Target sequence, a bacterial DUF4145 domain-containing protein: MVANGLRKQLATITNETTRTFVEESIKALEARLYRSAIVLSWVGAVSVLYDHVLSTCLNNFNAEAVRREAKWKAAKTQDDLARMKEFDFLQVLAALSVIGKSVKEELEVCLKLRNGCGHPNSLVVGEQRASAHIEMLIQNVFAKF

Starting sequence, a 64-residue minibinder: MDDENIAFAERFRDLLRADGGPPPFLSAEEWDELVQRFAAVPVGSPVWELFAELFEEMERRLRQ

Here is the predicted structure of the unmutated complex.
């Protein structure tokens, strides 16, 4: 099972909240709920990145956000951060060197995949694609932040 | 903000369960909003569990 490799990677994650996101995603994958696995893992990755911004670089984030859009209202909470479209959020994180350019580009691919999961007839999603999505998020978000 | 997320999730749940039929088709914008609101919700909270249940139930119905 491809999920067994992901569970081994899960064991390397020490943050309990982070492990919960990854575990719920793997449970969905094991249940053959591939769209759910993709969506839940993406949501967890974004939540982890929001927490990182809030705890580590919120002032820098708000300064870059205002530089890009003068009407940006300074964020103080995850709900405030959620006002920014996820695509733009990734650009800001890359501009702040929170993530590298290659990681940003991979997260953009993951975002496009997540967007496809809301349409019943538009995208066929199998175990391999869902697994690769979760693994990329583990290695570049969940294990790092 | 939590109240808005709860109201949105409960509205979506009610639509899913009203007739026992297939889940309603969301526009791309509604989908983006739903998932983005989900990212701002604390893991393990009642609202989180409601969103997770809704996503999984939607997918189960689509697999029929």
């Amino acid at each position: 099972m491809v999920a067994n490799g992901l569970r081994k990677q899960l064991a390397t994650i020490t943050n309990e909240t982070t492990r919960t996101f990854v575990e719920e995603s793997i449970k969905a994958l094991e249940a053959r709920l591939y769209r759910s696995a993709i969506v839940l893992s993406w949501v967890g990755a974004v939540s982890v990145l929001y927490d990182h911004v809030l705890s580590t670089c919120l002032n820098n984030f708000n300064a870059e956000a205002v530089r890009r859009e003068a009407k940006w209202k300074a964020a103080k909470t995850q709900d405030d951060l959620a006002r920014m479209k996820e695509f733009d959020f990734l650009q800001v994180l890359a501009a702040l060197s929170v993530i590298g350019k290659s990681v940003k580009e991979e997260l953009e691919v993951c975002l496009k995949l997540r967007n496809g999961c809301g349409h019943p007839n538009s995208l066929v999603v199998g175990e391999q694609r869902a697994s690769a999505h979760i693994e990329m998020l583990i290695q570049n978000v969940f294990a790092k932040f | 903000m939590d109240d808005e997320n709860i109201a949105f999730a409960e509205r979506f749940r009610d639509l899913l369960r009203a007739d026992g039929g297939p889940p309603p088709f969301l526009s791309a914008e509604e989908w983006d909003e739903l998932v983005q609101r989900f990212a701002a919700v604390p893991v393990g909270s009642p609202v989180w569990e409601l969103f997770a249940e809704l996503f999984e139930e939607m997918e189960r119905r689509l697999r029929q």

The site on the target is mostly helical. It includes a nonpolar patch around V39, L40 and V43, charged residues such as E24, D79, E86 and R114, and the stretch from C117 to P120, where a helix ends in a loop. All structures and outcomes here are computed, and no affinity has been measured. Each candidate is made from the current lead and compared with it. Initially that lead is the starting design, which has no reliable pose on the target.

D2→Y + L26→H + E59→W reduces predicted binding. These binder positions lie in helix 1, a loop and helix 3, respectively. Neither design docks convincingly, so contacts cannot explain the loss.

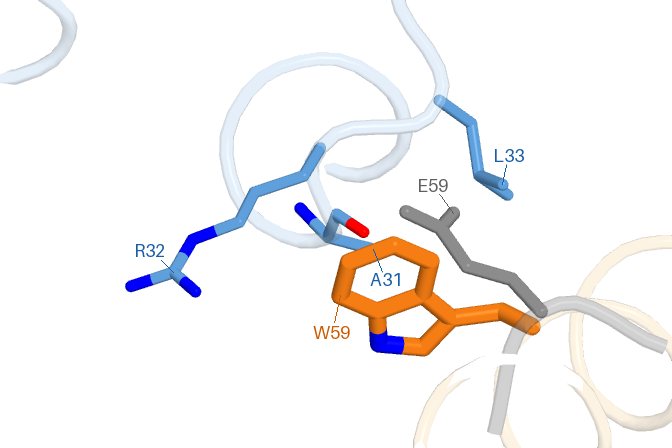
E59→W near target A31, R32 and L33, with the old binder laid onto the new pose; close-ups show old side chains in gray, new ones in orange and target residues in blue. In every panel, a dashed line is a polar contact in that particular model; the discussion ignores those that don't recur across predictions.

A52→P, in helix 3, is expected to reduce affinity. Again there is no dependable pose. Proline lacks a backbone NH and may disturb the helix.

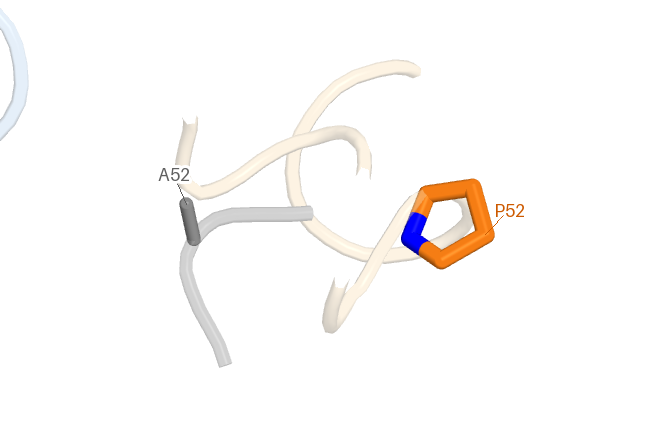
A52→P, with the old binder laid onto the new pose and no target residue close enough to draw.

With A28→P + M58→Y, the modelled interface improves greatly, and this candidate becomes the current lead. A defined pose emerges, in which Y58, on helix 3, lies against target G118 and hydrogen-bonds to its backbone. Glycine leaves its main chain accessible, which plausibly suits a flat ring with a hydroxyl. P28 makes no consistent target contact but might stiffen the start of helix 2. The two contributions cannot be separated.

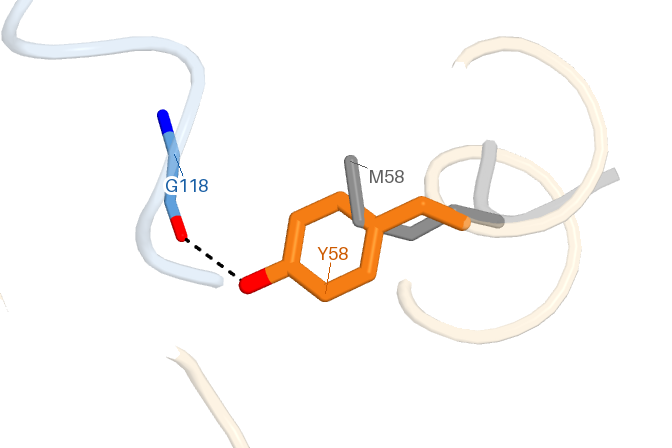
M58→Y beside target G118.

F25→Y + L26→D + F55→H sharply reduces predicted binding, and the pose becomes uncertain. In the lead's loop, F25 rests on target P120 and L26 grazes G118 and H119. F55, in helix 3, covers target V39 and hydrogen-bonds through its backbone to S36. All three replacements are more polar, so weaker hydrophobic packing is a likely cause, though none can be singled out.

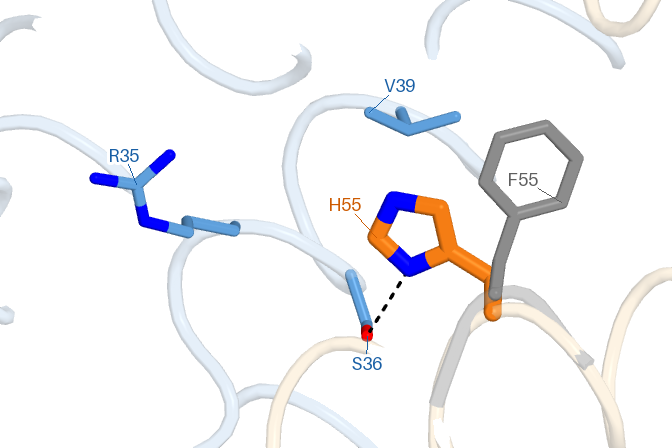
F55→H with target R35, S36 and V39.

The modelled interface deteriorates with A40→S, in helix 2. Serine keeps alanine's contacts with target Q78 and D79 and adds a hydrogen bond to D79. The contacts do not explain the loss, but they show that an extra hydrogen bond need not pay.

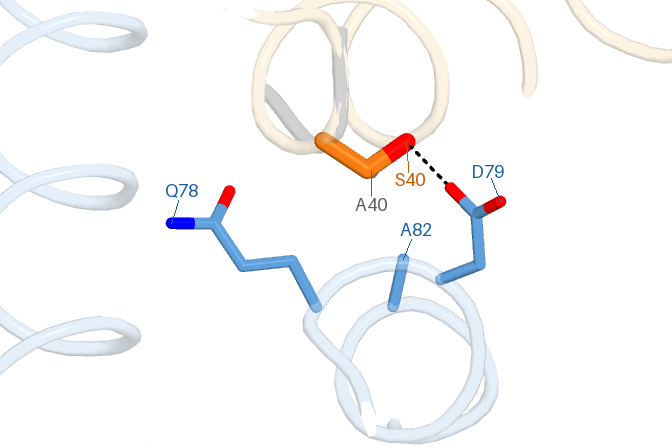
A40→S with target Q78, D79 and A82.

D32→Q, also in helix 2, is expected to reduce affinity greatly. Aspartate forms a salt bridge with target R114, whereas neutral glutamine only brushes K85 and E86. Binder W31 gains packing against R114, but this apparently cannot replace the charge pair.

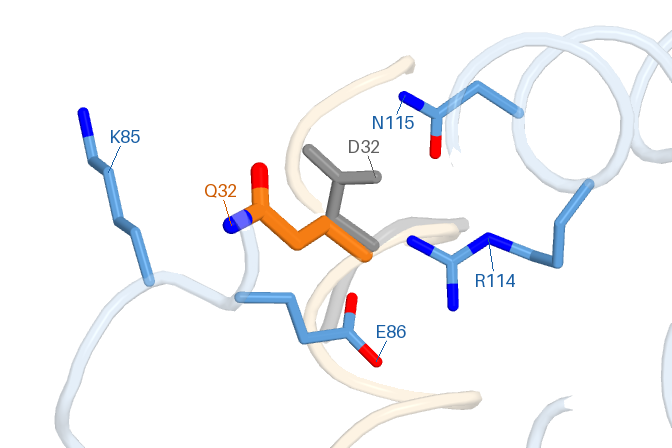
D32→Q with target K85, E86, R114 and N115.

A39→M leaves predicted binding essentially unchanged, and the lead stands. This helix 2 residue still meets target V43 and V46, and now also reaches E86 and makes a backbone hydrogen bond to Q78. Meanwhile binder M1, Q36 and A40 lose packing on target D79, E86 and Q78, respectively. The longer side chain seems to trade some contacts for others.

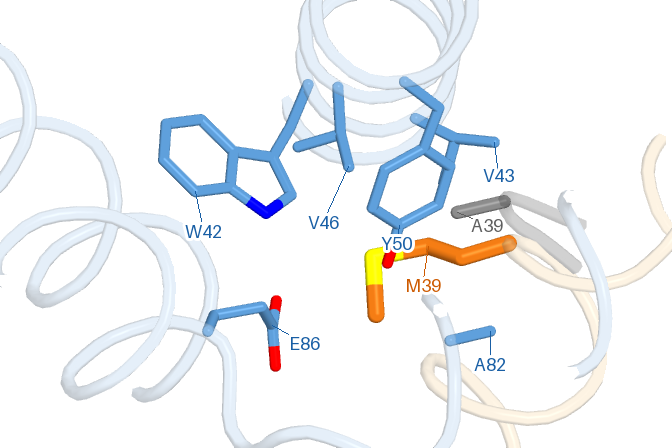
A39→M with target W42, V43, V46, Y50, A82 and E86.

With E59→Y, in helix 3, the modelled interface deteriorates severely. Glutamate lies against target L33 and R35 and hydrogen-bonds to the backbone of Y34, R35 and S36, as well as to the S36 side chain. A carboxylate is well suited to the exposed NH groups at the start of a helix. Tyrosine reaches V39 and bonds to the backbone of C117, but gives up that network, which probably accounts for the loss.

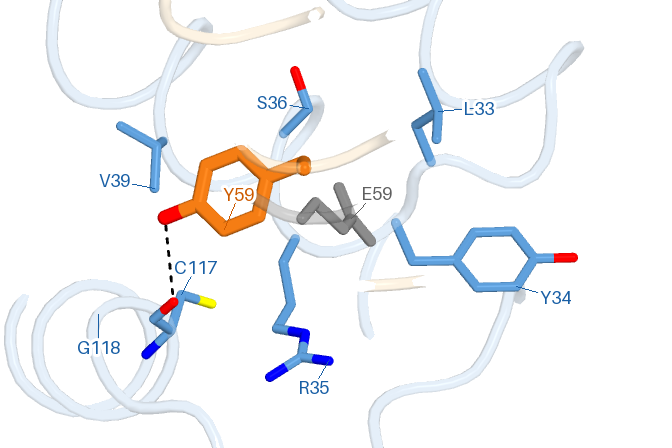
E59→Y with target L33 to S36, V39, C117 and G118.

Predicted binding is about the same after L62→M, late in helix 3. Leucine touches target P120, and the more flexible methionine also reaches R35, G118 and H119. The wider contact brings no evident benefit, so leucine stays.

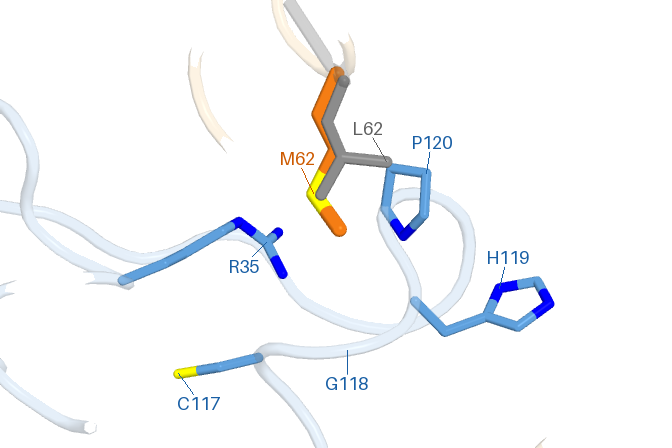
L62→M with target R35 and C117 to P120.

V35→Y, in helix 2, is expected to reduce affinity substantially. Valine sits against target R114, while the tyrosine candidate has no trustworthy pose. The ring may be too large for this space.

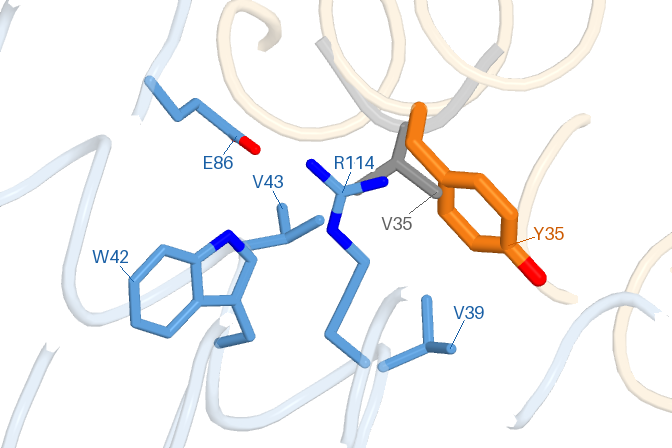
V35→Y laid onto the earlier design's pose, with target V39, W42, V43, E86 and R114.

E56→K, in helix 3, improves predicted binding and joins the lead. Both side chains rest on target L33, so packing does not explain the gain. Reversing the charge may suit the surroundings, which include target E24, although no salt bridge appears.

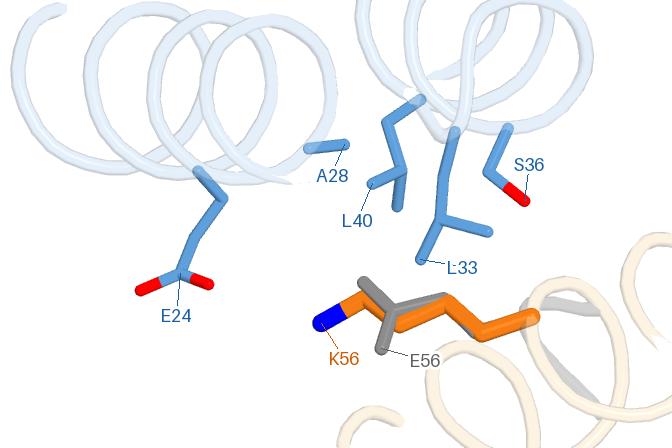
E56→K with target E24, A28, L33, S36 and L40.

The modelled interface is effectively unchanged by Q36→R, in helix 2, which is not retained. Arginine keeps glutamine's contact with target E86, extends to A82 and K85, and hydrogen-bonds to the A82 backbone. Possibly offsetting this, binder D32 comes close to the like-charged target E86, and W31 loses its packing on target N115.

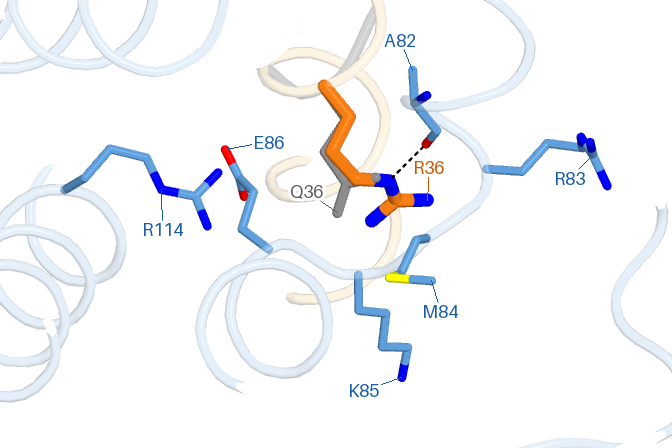
Q36→R with target A82 to E86 and R114.

A40→T is expected to enhance affinity and is carried forward. Threonine touches target Q78 and hydrogen-bonds to D79, while binder P28 gains contact with target H119. Serine made the same hydrogen bond without benefit, which suggests that threonine's extra methyl matters, perhaps by improving the fit or orienting the hydroxyl.

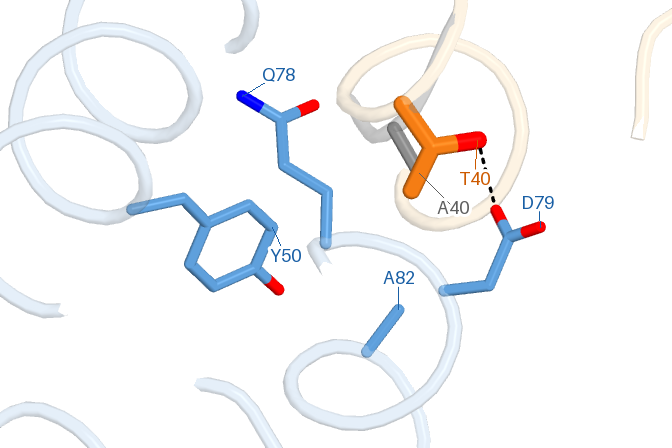
A40→T with target Y50, Q78, D79 and A82.

Predicted binding falls steeply with K56→D. Aspartate still touches target L33 and gains a hydrogen bond to S36, but binder F55 and E59 each lose one to that serine. The short carboxylate may compete with its neighbours. Both acidic residues at position 56 fare worse than lysine, so charge probably matters too.

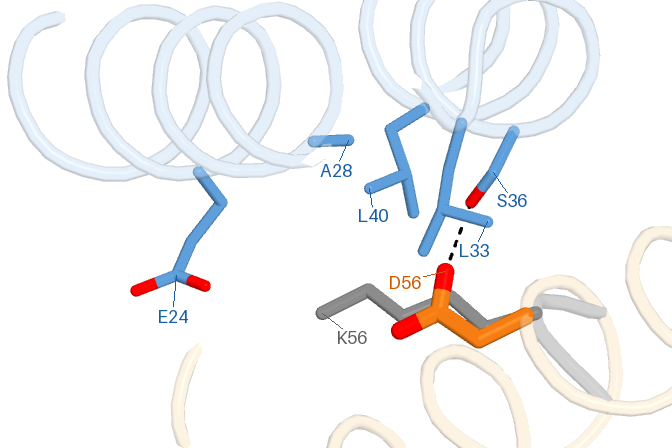
K56→D with target E24, A28, L33, S36 and L40.

W31→F + W48→Y + A52→V leaves predicted binding about where it was, and the lead is kept. In helix 2, F31 retains tryptophan's packing on target V39, N115 and G118, and touches R114 but cannot hydrogen-bond to its backbone. In helix 3, Y48 keeps contact with target E24 and exchanges L40 for F21, while V52 meets L40 more fully than alanine does. Gains and losses may cancel.

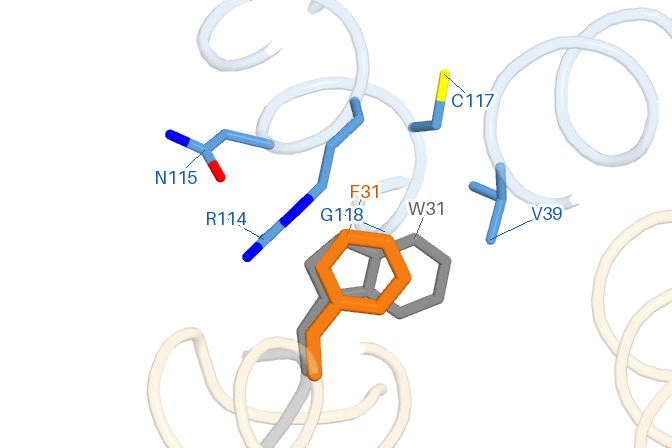
W31→F with target V39, R114, N115, C117 and G118.

L26→I + V35→S + Q36→R also makes little difference to predicted binding and is set aside. I26 only skims target G118, S35 touches and hydrogen-bonds to R114, and R36 bonds to the A82 backbone but lies near the like-charged K85. Binder F25 and Y58 lose packing on target P120 and G118. In this combination a small polar residue is tolerated at position 35, consistent with size being tyrosine's problem.

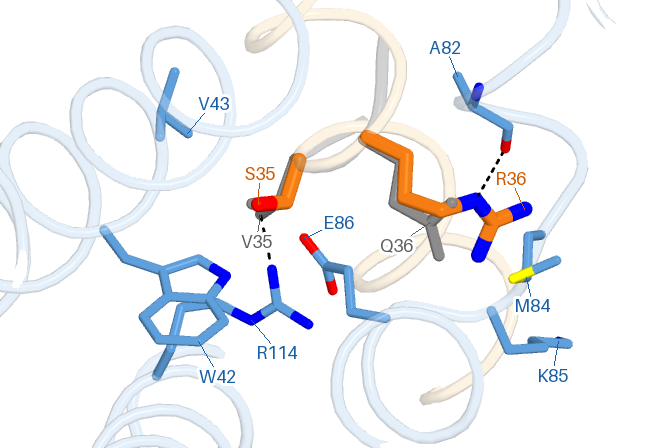
Q36→R and V35→S with target W42, V43, A82, M84, K85, E86 and R114.

With W31→F + V41→L + W48→Y, the modelled interface improves, and the candidate takes the lead. F31 fits against target V39, R114, N115, C117 and G118, while Y48 only lightly contacts F21, E24 and L40. Binder F55 gains packing on target R35 and S36 but loses its backbone hydrogen bond. Loop position 41 has no persistent target contact as either valine or leucine. The same aromatic mutations were neutral alongside A52→V, so L41 may help indirectly, V52 may have masked a benefit, or both.

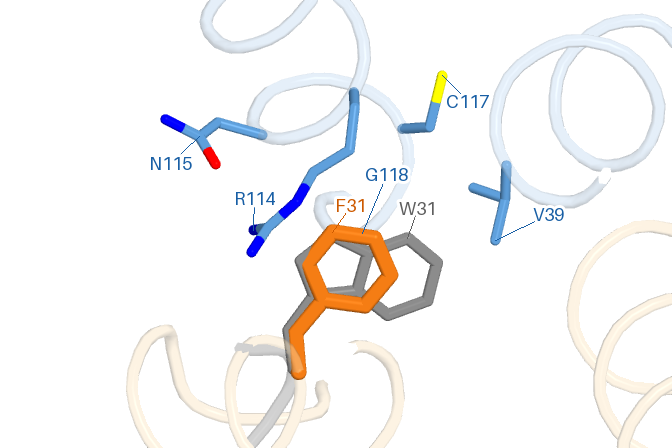
W31→F with target V39, R114, N115, C117 and G118.

This candidate is the best overall, with a confidently modelled interface and predicted binding far better than at the start. It carries A28→P + W31→F + A40→T + V41→L + W48→Y + E56→K + M58→Y.

Final sequence: MDDENIAFAERFRDLLRADGGPPPFLSPEEFDELVQRFATLPVGSPVYELFAELFKEYERRLRQ

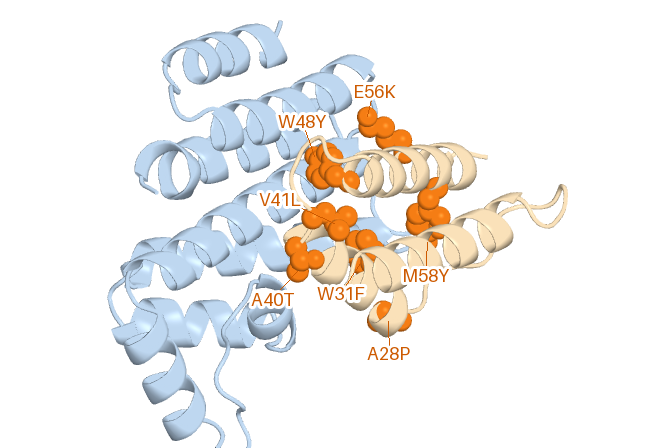
The whole final complex, with the target in pale blue, the binder in pale orange and side chains that differ from the start as orange spheres.

For this target, the predictions favor a hydrophobic core held in place by two acidic residues on the binder. D32 pairs with target R114, and E59 caps the backbone at target Y34 to S36. Between them, binder F31 and F55 cover target V39, F38 meets L40 and V43, and Y58 lies on G118, with F25 and L62 against P120. Several of these assignments rest on the modelled structure or on combined mutations alone.

Around that core, the predictions favor threonine at binder position 40, facing target D79, lysine at 56, and a small side chain at 35. They disfavor neutralizing D32, placing an aromatic ring at 35 or 59, an acid at 56, serine at 40, proline at 52, and making positions 25, 26 and 55 more polar together. Longer side chains at 36, 39 and 62 add contacts without improving predicted binding, so a new contact is best judged together with whatever it displaces.